Designing a minibinder for RWD domain-containing protein 4

A phenylalanine sits in a loop of RWD domain-containing protein 4 from Cimicomorpha, among helices that carry both glutamates and hydrophobic side chains. This patch is the target of an 80-residue minibinder, which faces it with two helices. All structures and outcomes here come from computation, and none has been measured in the laboratory.

Target sequence: MDEQEEEREVVMAIYDGDPAFHQLTPVTYQYKYGEDGDPKSFLIELSWTENYPNEAPSFNMDTFYNKHVSDSVKKKISGYLKQEAENLKGFAMTYSLFEGVKEKLDDFLADAEATETVAVTDVAEEKDEERWFRLISEEANL

Starting binder: MSESQRRYKRMNLILFLALREVEKSGVPKEDRKEFRRGFRAVQDLLVEKYNKGEPVDEEVLEAVERLLERHEELLEAAAQ

Every swap is in the binder. Each mutant is made from, and compared with, the best design so far, called the parent.

Glu23, in the binder's first helix, has no steady contact with the target. Is a colleague right to expect Glu23Gln to bind more poorly than the parent?

Prediction: No, binding is comparable, and the parent stays. The glutamine rests against the target's Ile14, a contact that seems to add little.

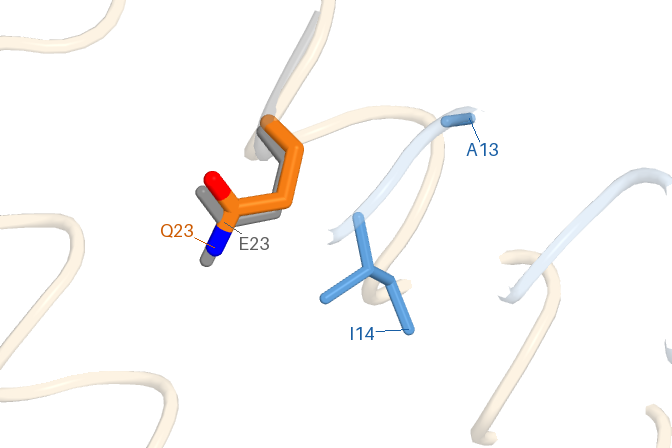
Glu23Gln near the target's Ala13 and Ile14, with the old side chain gray, the new one orange and target residues blue. Dashes in these pictures mark polar contacts in a single prediction; the description keeps to bonds found in a majority of the models.

Lys9, also in the first helix, forms a salt bridge with the target's Glu3, hydrogen-bonds to Asn54 and the Gly90 backbone, and packs on Gly90. Would Lys9Thr, together with Glu23Tyr at the free position 23, tighten or loosen the modelled grip?

Prediction: Loosen it, so the parent stays. Thr9 only grazes Gly90, and Tyr23 finds no steady partner. Losing the lysine's reach and charge is the likely cost, though the swaps are not separated.

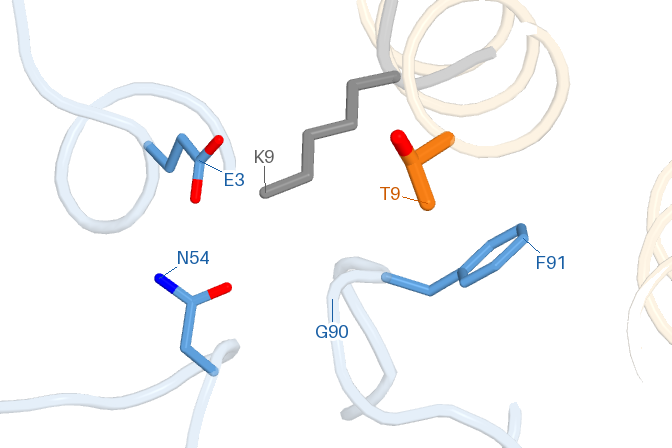
Lys9Thr with the target's Glu3, Asn54, Gly90 and Phe91.

Along the same helix, Asn12 packs on the target's loop phenylalanine, Phe91, and Arg20 on its Ala13. True or false: Asn12Met with Arg20Trp would cost some predicted binding.

Prediction: False; it gains a great deal, and this mutant becomes the parent. Met12 lies on Phe91, while Trp20 packs on the target's Ile14 and hydrogen-bonds to its backbone. The binder's Leu17 now reaches Ile14 too, and its Gln43 meets the target's Leu88, although Lys9 lets go of Asn54 and Arg40 of the target's Glu103. Both new side chains plausibly cover hydrophobic surface better, but neither can be credited alone.

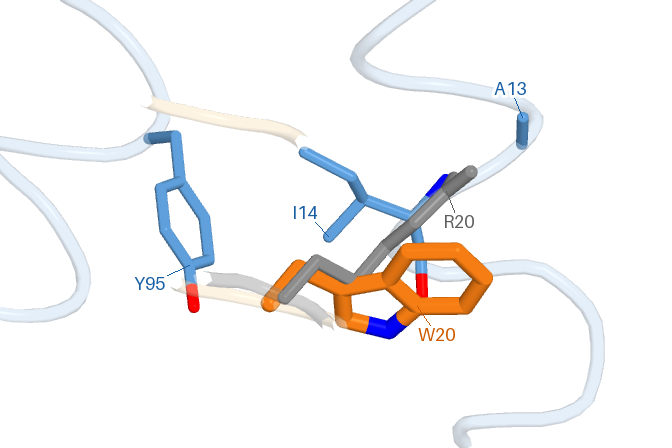
Arg20Trp with the target's Ala13, Ile14 and Tyr95.

Glu23 now brushes the target's Tyr95, and Asp44, in the second helix, has no steady partner. Glu23Thr with Asp44Ser: keep or toss, going by predicted binding?

Prediction: Toss; binding worsens sharply. Thr23 still brushes Tyr95 and Ser44 is still unpartnered, so the contacts do not explain the drop.

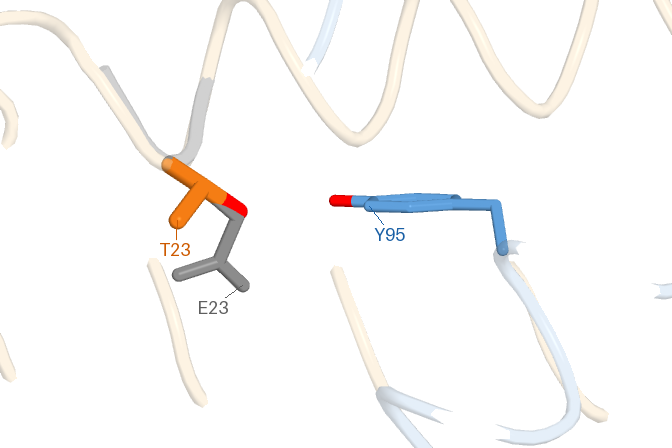
Glu23Thr beside the target's Tyr95.

Lys9 holds the target's Glu3 and the Gly90 backbone, while Leu17 packs on its Val10 and Ile14. Is the mutant with Lys9Ser and Leu17Thr predicted to be the better binder?

Prediction: No, far worse, and the parent stays. Ser9 hardly reaches Glu3 and Thr17 hardly reaches Val10, though the binder's Leu46 picks up Phe91. The shorter side chains probably give up a charged anchor and hydrophobic cover together.

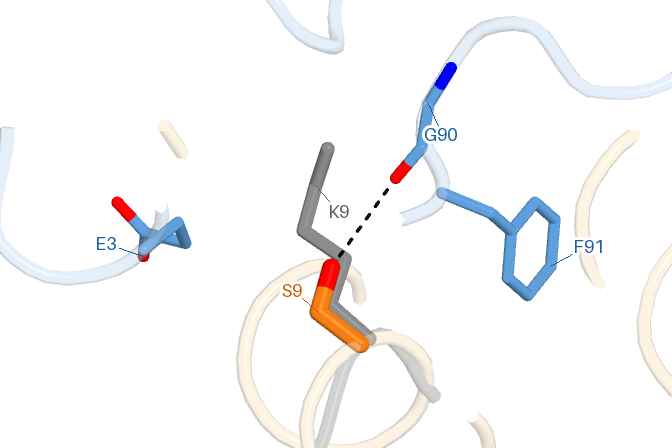
Lys9Ser with the target's Glu3, Gly90 and Phe91.

Near Lys9 and its salt bridge, Leu13 packs on the target's Glu6, Val10 and Ala92, and from the second helix Tyr50 lies on Gly90 and Phe91. Is a colleague right to expect weaker binding from Lys9Tyr, Leu13Lys and Tyr50Val combined?

Prediction: Yes, much weaker, and the swaps are dropped. The mutant has no reliable placement on the target, so its contacts cannot be read. Removing the salt bridge, putting a charge against Val10 and shrinking the side chain over the loop could each contribute.

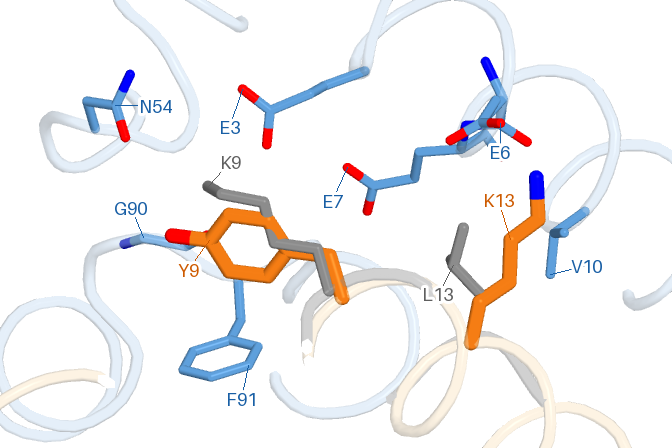
Lys9Tyr and Leu13Lys laid onto the parent's pose, near the target's Glu3, Glu6, Val10, Gly90 and Phe91.

Tyr8, in the first helix, packs on the target's Phe91, and Leu17 on its Val10 and Ile14. Would Tyr8Arg with Leu17Ile tighten or loosen the computed hold?

Prediction: Loosen it greatly, so the parent stays. Arg8 still lies on Phe91, but Ile17 has no steady contact and the binder shifts, losing Trp20's hydrogen bond to Ile14 while making some new contacts nearby. Isoleucine branches closer to the backbone than leucine and may fit badly here, though the arginine could share the blame.

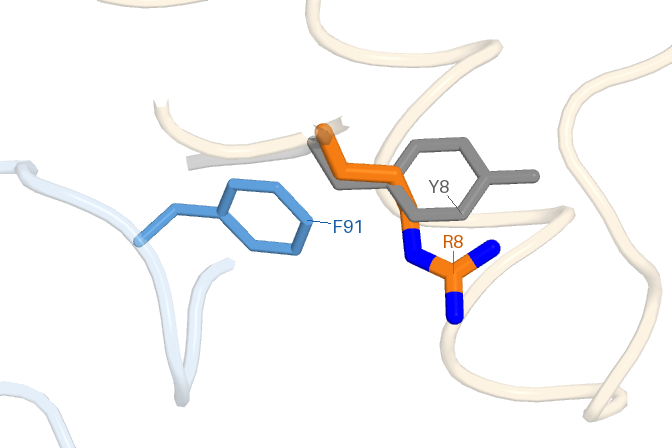
Tyr8Arg against the target's Phe91.

In the second helix, Arg36 packs on and forms a salt bridge with the target's Glu103, Arg40 pairs with Glu84, and Val47 packs on Phe91. True or false: Arg36Lys, Arg40Asn and Val47Thr together would cost some predicted binding.

Prediction: True, binding is lost, and the parent stays. Lys36 keeps the salt bridge without the packing, Asn40 has no steady partner, and Thr47 remains on Phe91. A polar hydroxyl beside that ring may be unwelcome, but no swap is tested alone.

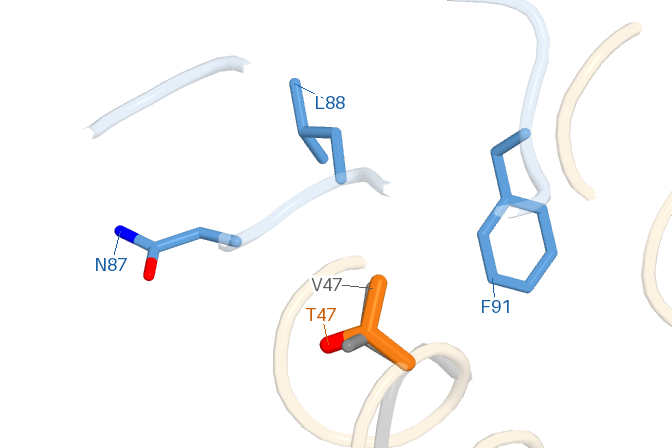
Val47Thr with the target's Asn87, Leu88 and Phe91.

Lys9 packs on the target's Glu3, pairs with its charge and hydrogen-bonds to the Gly90 backbone. Lys9Leu alone: keep or toss, on predicted binding?

Prediction: Toss; binding falls steeply, and the mutant settles into no convincing pose. This single swap isolates the lysine. Leucine can pack, but it offers neither a charge nor a side-chain hydrogen bond, which suggests that the amino group is what counts.

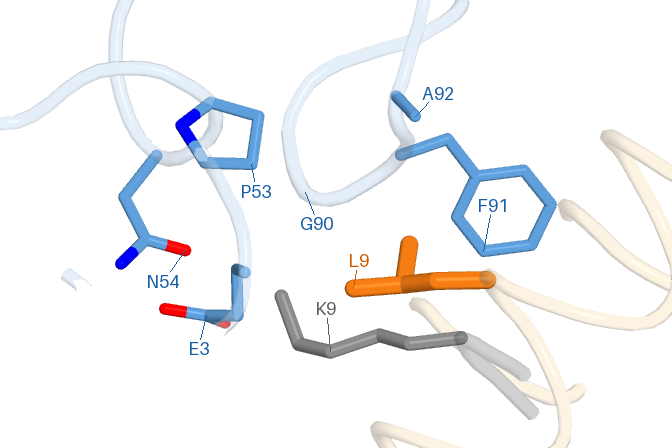
Lys9Leu with the target's Glu3, Asn54, Gly90 and Phe91.

Leu13 sits on the target's Glu6, Val10 and Ala92, Phe39 in the second helix skims Ser96, and Tyr50 covers Gly90 and Phe91. Is the mutant with Leu13Pro, Phe39Tyr and Tyr50Phe predicted to bind better?

Prediction: No, far worse, and it is set aside. The binder takes a different pose, in which none of the new residues has a steady contact. Proline is the natural suspect because it disrupts a helix's backbone hydrogen bonds, but its effect is not isolated.

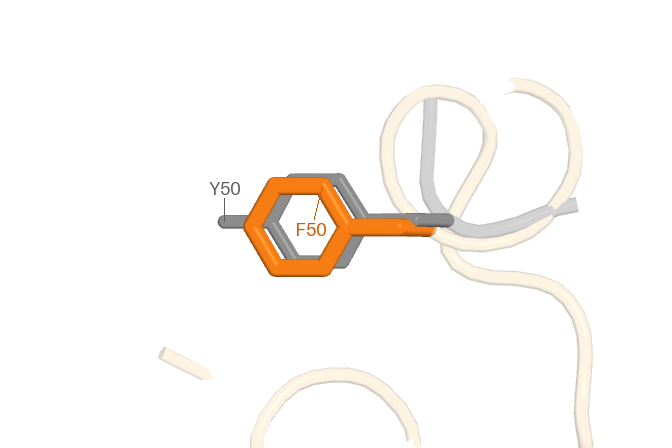
Tyr50Phe, with the parent laid onto the mutant's pose and no target residue near enough to draw.

Phe16, midway along the first helix, packs on the target's Ala92, Tyr95 and Ser96. Is a colleague right to expect Phe16Gln to bind more poorly?

Prediction: No, it binds much more strongly and becomes the parent. Gln16 still packs on Tyr95, and now hydrogen-bonds to Ser96 and the Ala92 backbone. The binder's Trp20 also gains a backbone hydrogen bond to Tyr95. The amide apparently satisfies polar groups that a phenyl ring can only cover.

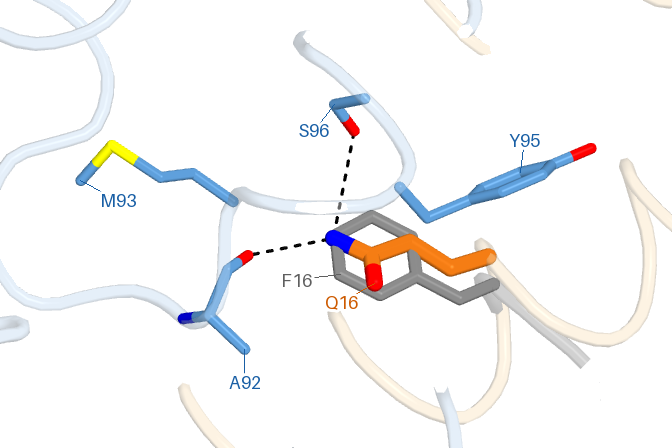
Phe16Gln with the target's Ala92, Met93, Tyr95 and Ser96.

Trp20 packs on the target's Ile14 and Tyr95, with hydrogen bonds to both. Would Trp20Phe tighten or loosen the modelled grip?

Prediction: Neither, likely, so tryptophan stays. Phe20 keeps the packing without the hydrogen bonds, which suggests that aromatic cover is this position's main contribution.

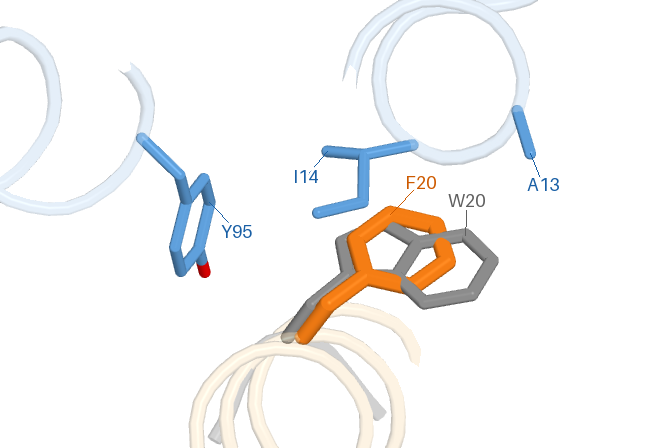
Trp20Phe with the target's Ala13, Ile14 and Tyr95.

The binder's Lys9 and Arg10 form salt bridges with the target's Glu3 and Glu6 respectively, and Tyr50 lies on Gly90 and Phe91. True or false: Lys9Glu, Arg10Glu and Tyr50Phe together would cost some predicted binding.

Prediction: True, a great deal is lost, and the parent stays. Glu9 puts a negative charge beside Glu3, Glu10 has no steady partner, and Phe50 packs where the tyrosine did. The charge reversals against this acidic helix are the likeliest cause.

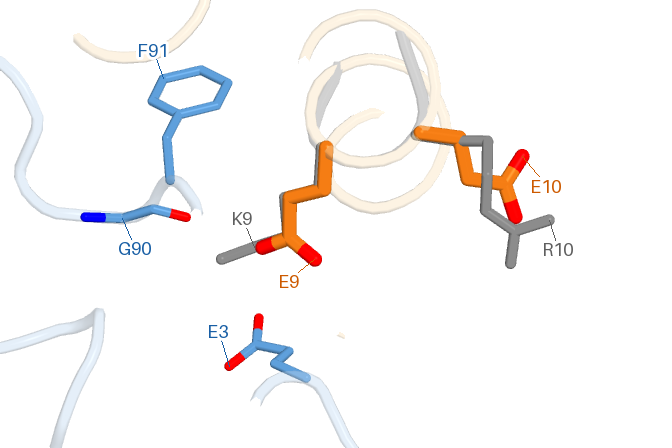
Lys9Glu and Arg10Glu near the target's Glu3, Gly90 and Phe91.

Glu23 and Phe39 make only glancing contact with the target's Tyr95 and Ser96 respectively, while Arg40 pairs with its Glu84. Glu23Gly, Phe39Gln and Arg40Glu: keep or toss, by predicted binding?

Prediction: Either; binding is about unchanged, and the parent is retained. None of the new residues holds the target. The binder's Gln43 loses the target's Leu88 and Ser96, while Arg36 gains a salt bridge to Glu99. That gain may offset the losses, or the Glu84 bridge may simply matter little.

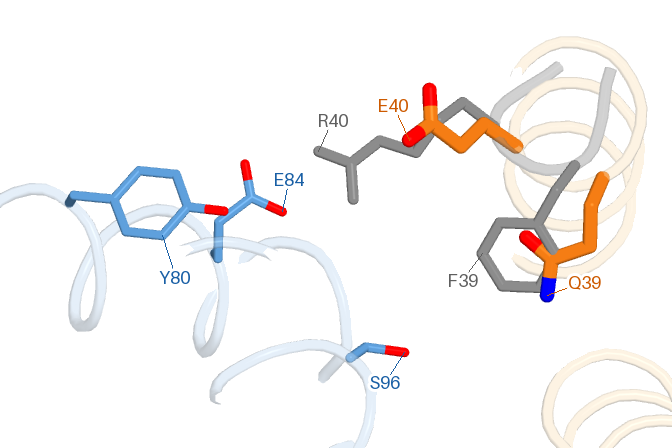
Arg40Glu and Phe39Gln with the target's Tyr80, Glu84 and Ser96.

Asp44 just grazes the target's Asn87. Is Asp44Lys predicted to be the better binder?

Prediction: No, comparable, so the parent stays. Lys44 has no steady contact, and a new hydrogen bond from the binder's Gln16 to the target's Ser96 backbone brings no clear gain. This position seems peripheral enough to take either charge.

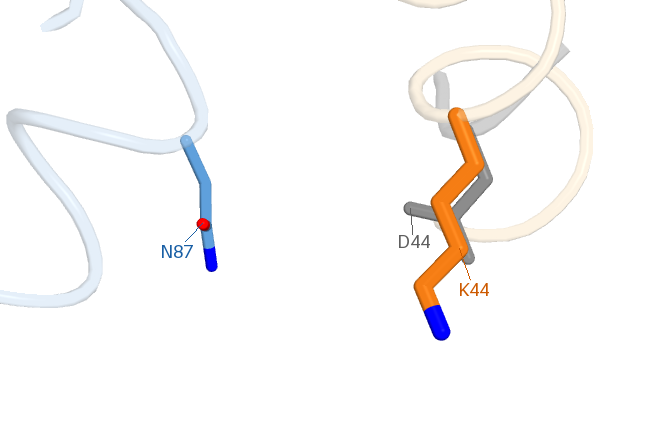
Asp44Lys beside the target's Asn87.

Leu13 packs on the target's Val10 and Ala92, Leu19 in the same helix packs on Tyr95, and Arg40 pairs with Glu84. Is a colleague right to expect weaker binding from Leu13Ile, Leu19His and Arg40His together?

Prediction: No, binding improves, and this mutant becomes the parent. Ile13 packs on Glu6 and Val10, His19 both packs on and hydrogen-bonds to Tyr95, and His40 hydrogen-bonds to the target's Glu103. The binder's Val47 also gains the target's Asn87, while Leu17 leaves Val10. The histidines' hydrogen bonds may be responsible, but the credit cannot be divided.

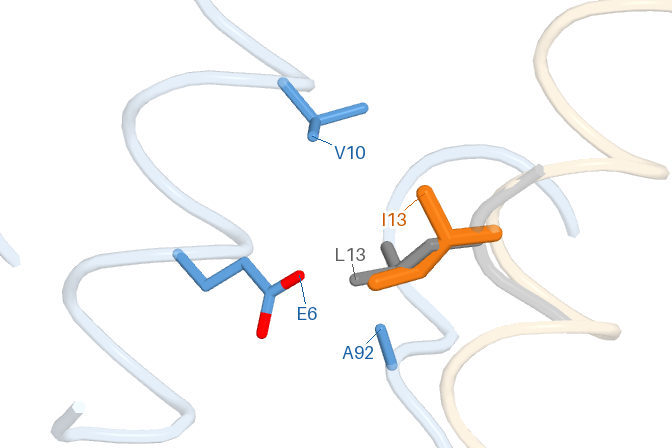
Leu13Ile with the target's Glu6, Val10 and Ala92.

That mutant is the best design overall, carrying Asn12Met, Leu13Ile, Phe16Gln, Leu19His, Arg20Trp and Arg40His. It is predicted to bind far better than the starting design, with a confidently modelled interface.

Final binder: MSESQRRYKRMMIILQLAHWEVEKSGVPKEDRKEFRRGFHAVQDLLVEKYNKGEPVDEEVLEAVERLLERHEELLEAAAQ

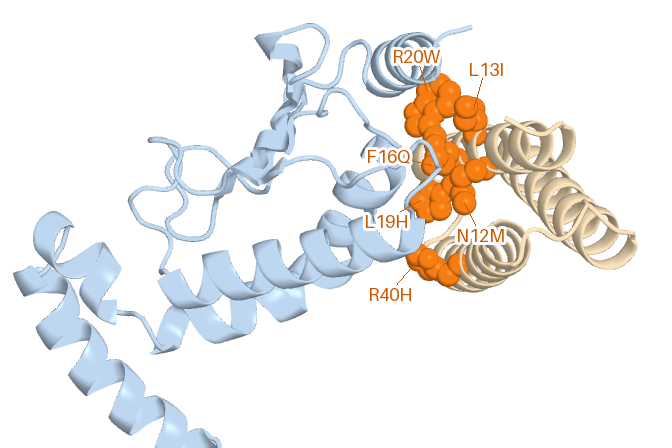
The final complex, with the target pale blue, the binder pale orange and side chains that differ from the start shown as orange spheres.

What, then, does this target want? The predictions favor lysine at binder position 9, reaching the target's Glu3 and Gly90 backbone, and glutamine at 16, hydrogen-bonding to its Ala92 backbone and Ser96. Single swaps support both choices. They also favor an aromatic ring at 20, tryptophan or phenylalanine, over the target's Ile14 and Tyr95.

With less certainty, since these positions change only in combination, they favor surrounding the target's Phe91 with the binder's Tyr8, Met12, Val47 and Tyr50, and placing aliphatic side chains at 13 and 17 against its Val10 and Ile14. Histidines at 19 and 40 suit the target's Tyr95 and Glu103. Binder positions 23, 39 and 44 contribute little direct contact, yet the unexplained drop with Glu23Thr and Asp44Ser shows that such positions are not always free to change.

The predictions argue against replacing Lys9 and, more tentatively, against acidic residues facing the target's Glu3 and Glu6, proline or lysine at 13, and threonine or isoleucine in place of Leu17.